# Fitting a nanobody to a Streptomyces DUF2218 protein

The surface covered by this nanobody was made of helices and a neighboring loop, with hydrophobic side chains lying among acidic and basic ones. It belonged to a DUF2218 domain-containing protein from Streptomyces.

Target sequence: MHISEARIVTERPSRYLVQLCKHFDNKGRHLTHRPRAHALPDVPTDQIHVEWTDSDGVLRLPWGQCTLRATPGSLHVRVEAEDQENLGRLQELVTTHIGRFSRRNPLRVEWQPSP

Starting nanobody: EVQLVESGGGLVQPGGSLRLSCAASGGSIRYATMGWFRQAPGKEREFVAAIRLYDGGTAYADSVKGRFTISADNSKNTAYLQMNSLKPEDTAVYYCAKALLNDYDDWGQGTLVTVSS

Co-folded model of the target and the binder:
Amino acid sequence: MHISEARIVTERPSRYLVQLCKHFDNKGRHLTHRPRAHALPDVPTDQIHVEWTDSDGVLRLPWGQCTLRATPGSLHVRVEAEDQENLGRLQELVTTHIGRFSRRNPLRVEWQPSP
Amino acid sequence: EVQLVESGGGLVQPGGSLRLSCAASGGSIRYATMGWFRQAPGKEREFVAAIRLYDGGTAYADSVKGRFTISADNSKNTAYLQMNSLKPEDTAVYYCAKALLNDYDDWGQGTLVTVSS
């Protein structure tokens, strides 16, 4: 089990949590407007599971899991996977999507290994 | 933010070859599926080729199998499309795209390939 965490300073932690979870939920429901990698999918869409509230979220994939928690001033992200390669995939997935959603007010995502 | 920049397009005679490059910044291609798409004037964008970097899987459209080869170089954060035996019907703007979970969320601006006598 490999674990990494990031604490993202933002005045809008719940907004980003919900935005991320909705985006990933749409991928599991075929509701995105993006061309799909149907010739080489990463995972069957019925294996992308997302649950969230205004303060907590979870994304479950066959290769790992991402949990999100919004607290005042911070969005906390924890990724975990069975191997280092899949941990890196989750880190890149989260970092890239946060970057996309925060272009006008860029957020810093700095991953720390689990103690 | 992820940026993808295509290069290598141009004018080439039928039967010729071109190599397209897609340089990525603001994110790694190591964990991605990188894809090439093309759009000819008046037509819908179509899939050309994809490479899944984390396991090396590839896929090609039937119209390009045997003529085009997709590859990538993690150390240069760059994907490539080698296009051989080019035909006039390959004339299009070629787009690079990056997918991290099933969907191509990041796109380049395109590079024009013209195959003509």

The structures here were all computed, so every effect on binding should be read as a prediction and not a measurement. Residues are numbered sequentially along each chain, without an antibody numbering scheme. Each design was made from the current lead, meaning the best design up to that point.

## 1. K98S

Lys98, in the binder's CDR3 loop, formed a salt bridge with target Glu92. Replacing it with serine left the predicted binding about the same, and the mutation was not kept. Ser98 had no consistent partner on the target, which suggested that the bridge added little, perhaps because pairing charges also costs them their contact with water.

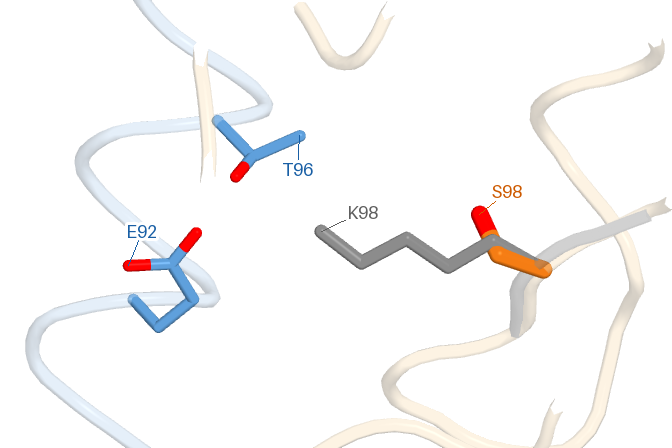
K98S near target Glu92 and Thr96, with the old side chain in gray, the new one in orange and target residues in blue. Throughout, dashed lines are the polar contacts of just the one model drawn; the discussion ignores those that don't recur across predictions.

## 2. D103E

This mutation lengthened binder Asp103, a CDR3 residue paired with target Lys27. The design scored level with the current lead and was set aside. Glu103 made the same salt bridge, so either acid seemed able to reach the lysine.

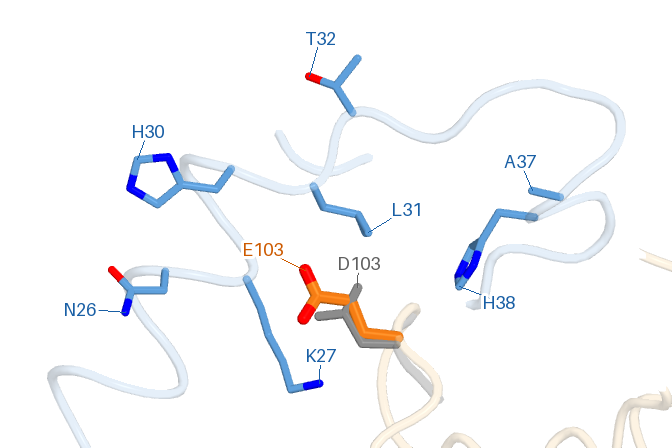
D103E with target Lys27 and nearby residues, including Asn26 and His38.

## 3. T58S and D105T

Binder Thr58 in CDR2 only grazed target Leu40, while Asp105 in CDR3 formed a salt bridge with target Lys27 and rested against Arg100. Changing them to serine and threonine, respectively, brought a predicted loss.

Ser58 still grazed Leu40. Thr105 hydrogen-bonded to Arg100 but gave up the Lys27 bridge, and several contacts shifted elsewhere. Removing an acid from a basic patch was a plausible cause, though the mutations were not tested separately.

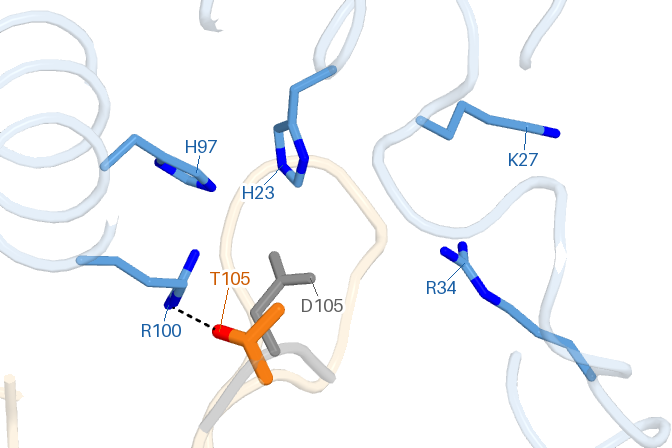
D105T among target His23, Lys27, Arg34, His97 and Arg100.

## 4. L101W

Leu101 of the binder's CDR3 sat in a pocket lined by target Phe24, Lys27, Ile48, Leu61, Trp63 and Leu93. With tryptophan in its place, the modelled interaction got much weaker.

Trp101 reached target Val43 and Leu59 but lost Phe24 and Trp63. The bulky ring probably could not settle where leucine had, despite being hydrophobic too.

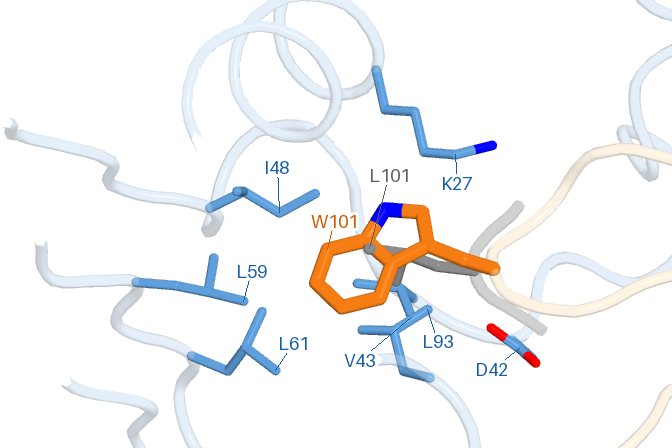
L101W with target residues including Val43, Ile48, Leu59, Leu61 and Leu93.

## 5. S28T and Y54G

In the binder's CDR1, Ser28 made a backbone hydrogen bond to target Glu92. In CDR2, Tyr54 lay against target Asp42 and Arg89 and hydrogen-bonded to them. With threonine at 28 and glycine at 54, the design scored above the starting nanobody and became the current lead.

Thr28 kept the backbone bond and added packing against Glu92, Gly54 hardly reached Arg89, and binder Leu101 picked up target Val43. Threonine's extra methyl group may have helped, but this comparison alone could not divide the credit.

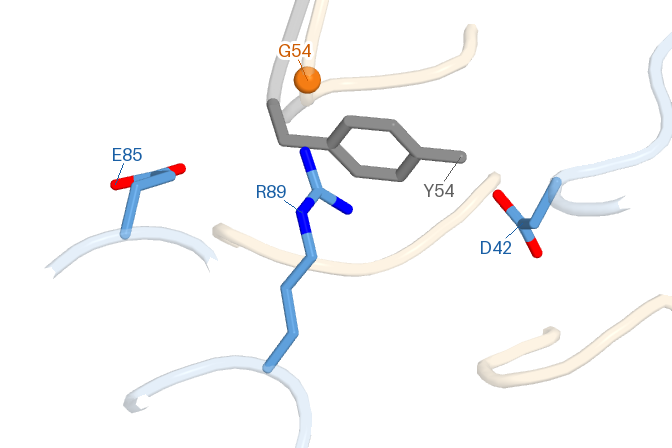
Y54G beside target Asp42, Glu85 and Arg89.

## 6. G54Q

Binder Gly54, at the edge of contact with target Arg89, became glutamine. Predicted binding was essentially unchanged, so glycine stayed. Gln54 hydrogen-bonded to Arg89, but the cost of ordering a flexible side chain may have cancelled the benefit.

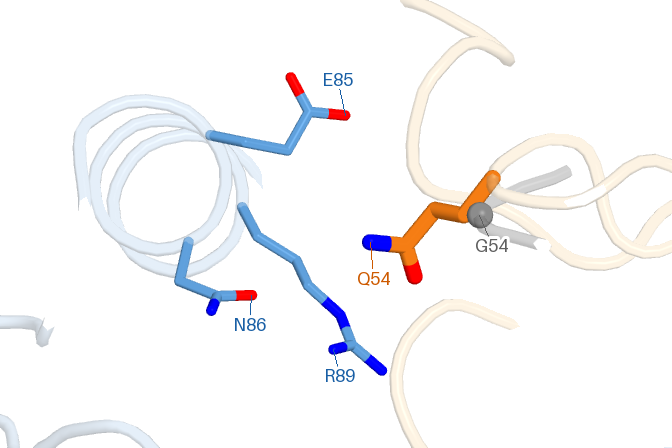
G54Q near target Glu85, Asn86 and Arg89.

## 7. I29V and L101G

Valine replaced binder Ile29, a CDR1 residue with no lasting target contact, and glycine replaced Leu101, which occupied the hydrophobic pocket. The result was a large predicted loss.

The nanobody could not be placed reliably on the target, leaving no new contacts to interpret. Emptying the pocket seemed the likelier cause, although an effect of Val29 on CDR1 could not be excluded.

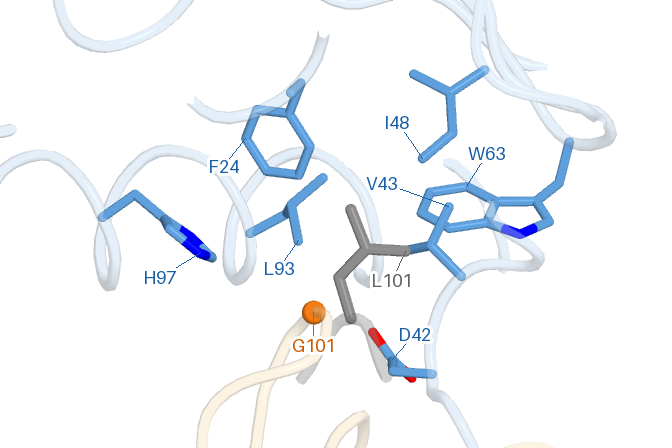
L101G with target residues including Phe24, Val43, Ile48, Trp63 and Leu93.

## 8. Y104K and D105E

In the current lead, CDR3 residue Tyr104 shared a backbone hydrogen bond with target Pro35 and leaned on Arg36 and Ala37. Binder Asp105 paired with target Lys27 and Arg34 and touched Arg100. With lysine at 104 and glutamate at 105, the design was expected to be a far weaker binder.

No trustworthy arrangement of the complex emerged. A lysine near the target's arginines might have been repelled, but either mutation could have been responsible.

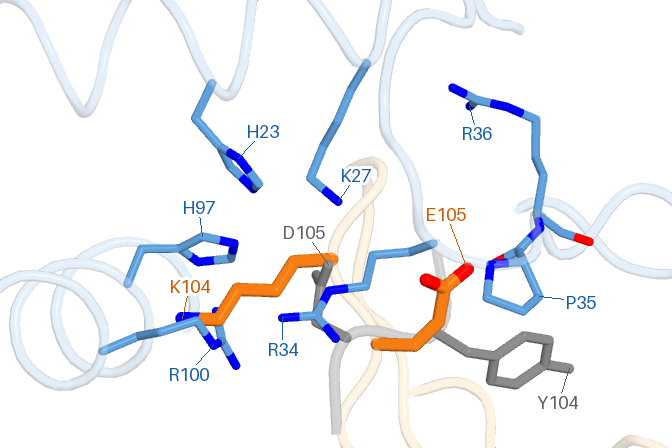
Y104K and D105E laid onto the earlier design's pose, near target Lys27, Arg34, Pro35, Arg36 and Arg100.

## 9. G54Y

This mutation returned tyrosine to binder position 54, where glycine had only brushed target Arg89. The modelled interaction held about steady, and the current lead kept its glycine.

Tyr54 again lay against target Asp42 and Arg89, with a hydrogen bond to Asp42. Since this design differed from the starting nanobody only by S28T, it pointed to Thr28 as the likely source of the gain in design 5.

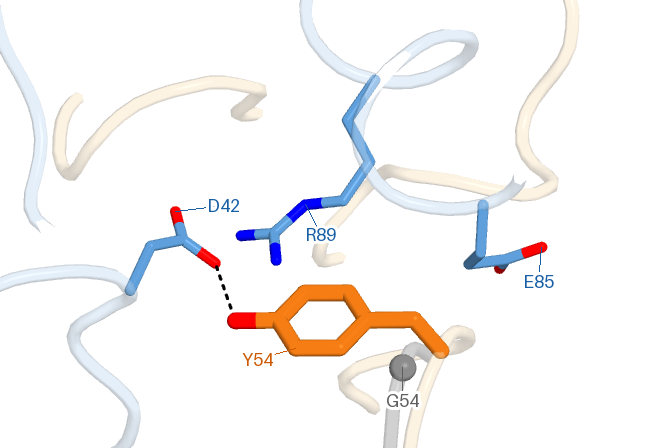
G54Y alongside target Asp42, Glu85 and Arg89.

## 10. G54K and N102R

Binder Gly54, close to target Arg89, became lysine. Arginine replaced Asn102 in CDR3, which had held the target loop through backbone-mediated hydrogen bonds with Ala37, Asp42 and Val43. The pair scored below the current lead.

Lys54 gained a salt bridge with target Asp42. Arg102 abandoned the old bonds, turned toward target Lys27, Thr45 and Ile48, and came near the like charge of Arg36. Given the earlier tolerance at position 54, Arg102 was the stronger suspect, though it was not tested alone.

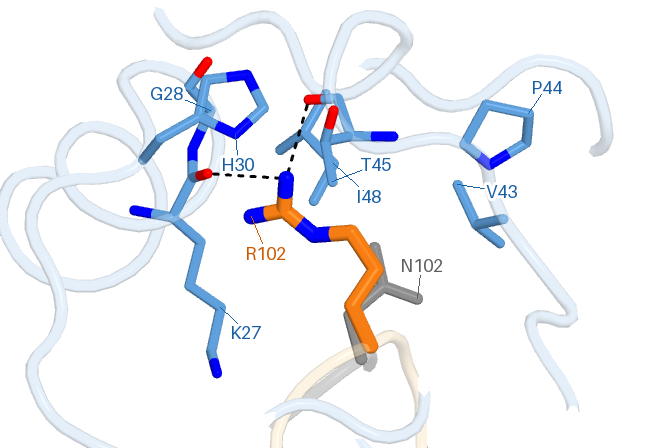
N102R with target residues including Lys27, Val43, Thr45 and Ile48.

## 11. D105E

Binder Asp105, which bridged to target Lys27 and Arg34 and touched Arg100, was changed to glutamate on its own. This gave a predicted gain, and the design became the current lead.

Glu105 kept the Lys27 bridge, traded Arg34 for a salt bridge with Arg100, and hydrogen-bonded to target His23 and His97. The extra methylene apparently carried the charge to a better spot in this basic patch. The result also implicated Y104K, alone or in combination, in the loss in design 8.

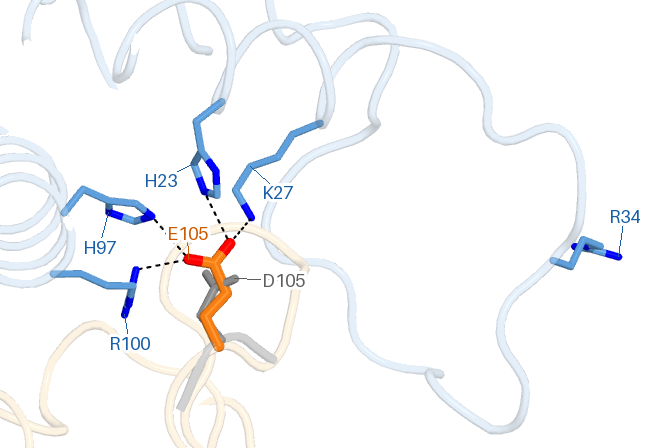
D105E among target His23, Lys27, Arg34, His97 and Arg100.

## 12. Y31W and N102Q

Tyr31 in the binder's CDR1 lay along a target helix, covering Glu85, Gly88, Arg89 and Glu92, while binder Asn102 hydrogen-bonded with target Asp42 and Val43. Enlarging them to tryptophan and glutamine made the modelled interaction much weaker.

Trp31 retained the helix contacts and added a hydrogen bond to Glu85. Gln102 moved to target Lys27, Ala37 and Thr45, and neighboring binder Leu101 lost its backbone bond to Lys27 and its contact with Ile48. That pattern suggested a disturbed CDR3, without clearing Trp31.

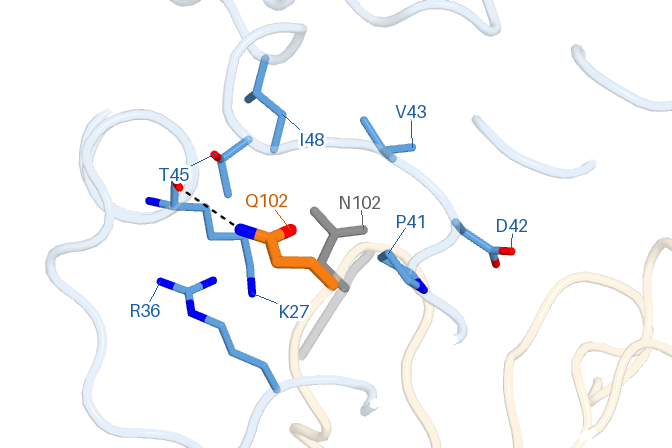
N102Q near target Lys27, Asp42, Val43, Thr45 and Ile48.

## 13. L101V and E105Q

Valine shortened the binder's pocket residue Leu101, and glutamine neutralized Glu105, the partner of target Lys27 and Arg100. This design scored far below the current lead.

Val101 still touched target Phe24, Lys27, Trp63 and Leu93 but no longer reached Val43, Ile48 or Leu61. Gln105 hydrogen-bonded to target His23 and Lys27 but could form no salt bridges. Both the underfilled pocket and the missing charge may have contributed.

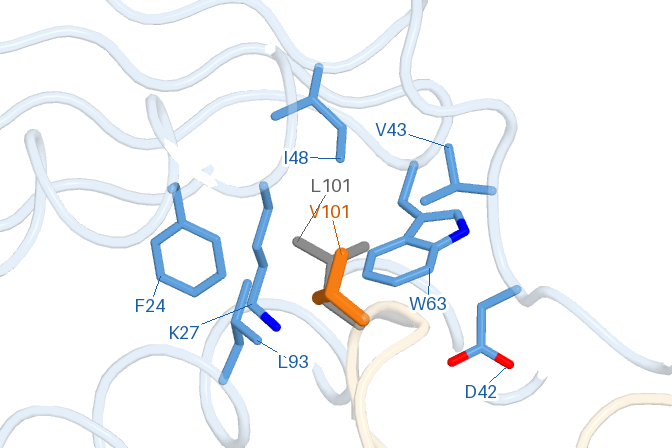
L101V with target residues including Phe24, Val43, Ile48, Trp63 and Leu93.

## 14. Y31R

Arginine replaced binder Tyr31, whose ring covered the target helix around Gly88. A predicted loss followed.

Arg31 formed salt bridges with target Asp83 and Glu85 and a hydrogen bond to Asn86. However, it left Gly88 and Glu92, and binder Thr28 also lost its hold on Glu92. The new charge pairs apparently could not make up for the lost fit along the helix.

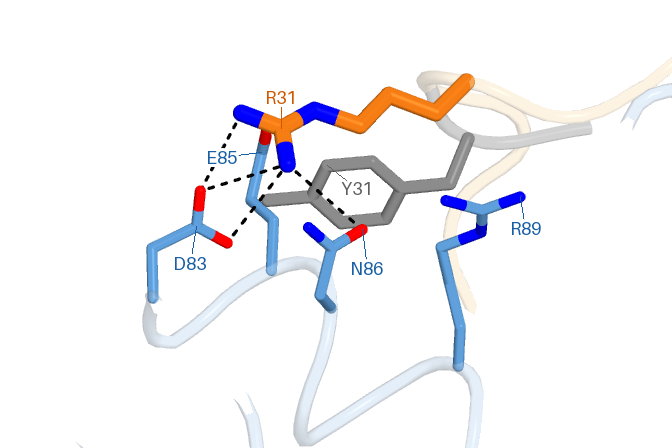
Y31R with the old binder laid onto the new pose, beside target Asp83, Glu85, Asn86 and Arg89.

## 15. Y31N

The same binder tyrosine, spanning target Glu85 to Glu92, was next changed to asparagine. This design was expected to be a much weaker binder than the current lead.

Asn31 touched target Arg89 and hydrogen-bonded to Glu92, but no longer covered Glu85 or Gly88. Binder Thr28 again let go of Glu92. A glycine leaves room on a helix surface for a flat ring, and a small amide was probably a poor substitute.

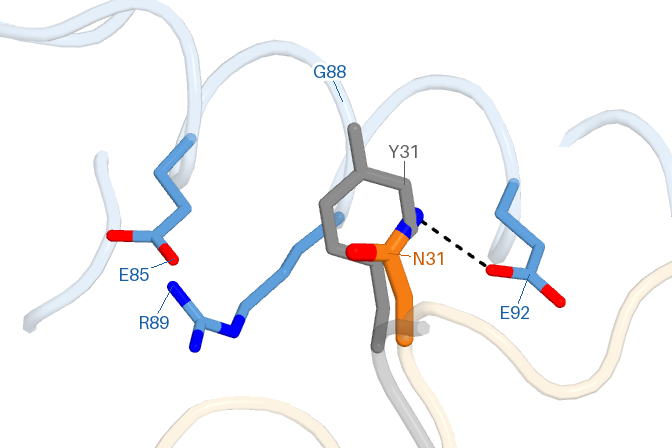
Y31N against target Glu85, Gly88, Arg89 and Glu92.

## 16. Y104R

Binder Tyr104, which in the current lead made only glancing contact with target His38, became arginine. The predicted loss was large.

Arg104 sat near the positive charge of target Arg36. Binder Glu105 lost its links to target His23 and Lys27, and binder Asp106 lost its salt bridge with target Arg100. Repulsion may have displaced this acidic stretch of CDR3, which would also fit the result with lysine in design 8.

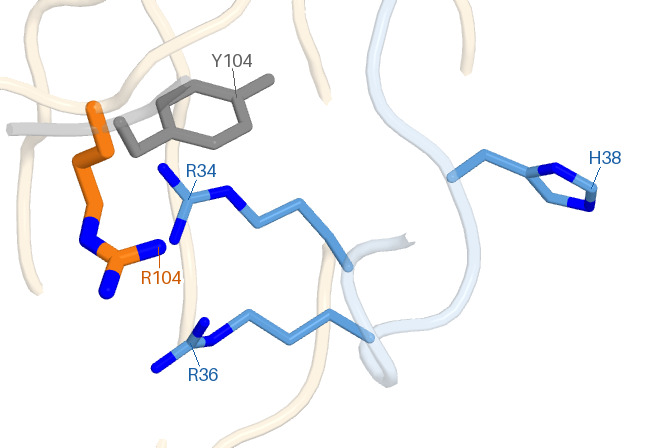
Y104R near target Arg34, Arg36 and His38.

## The final nanobody

Design 11 was the best overall, carrying S28T, Y54G and D105E. It scored above the starting nanobody, and its interface was predicted with confidence.

Final sequence: EVQLVESGGGLVQPGGSLRLSCAASGGTIRYATMGWFRQAPGKEREFVAAIRLGDGGTAYADSVKGRFTISADNSKNTAYLQMNSLKPEDTAVYYCAKALLNDYEDWGQGTLVTVSS

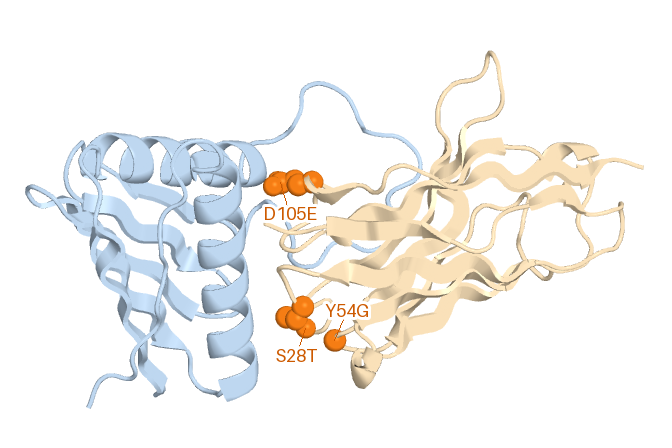
The whole final complex, with the target in pale blue, the binder in pale orange and side chains that differ from the start as orange spheres.

## What this target wants from a binder

The predictions favored leucine at binder position 101, filling the pocket around target Phe24, Ile48, Leu61, Trp63 and Leu93. Tryptophan brought a large predicted loss, as did paired mutations that included valine or glycine. Next door, binder Asn102 suited the backbone of the target loop, while longer residues appeared only in pairs that scored lower.

Facing target Lys27 and Arg100, the predictions favored an acidic CDR3, with glutamate ahead of aspartate at 105 and either acid at 103. Along the helix at target Gly88 and Glu92, they favored binder Tyr31 and, by inference, Thr28. Binder position 54 accepted glycine, glutamine or tyrosine, and the salt bridge from binder Lys98 appeared dispensable.

The changes to avoid, on these predictions, were resizing residue 101, trading the ring at 31 for arginine or asparagine, putting a positive charge at 104 and, probably, neutralizing 105. Extra hydrogen bonds or salt bridges did not rescue designs that gave up the fit at these binder positions.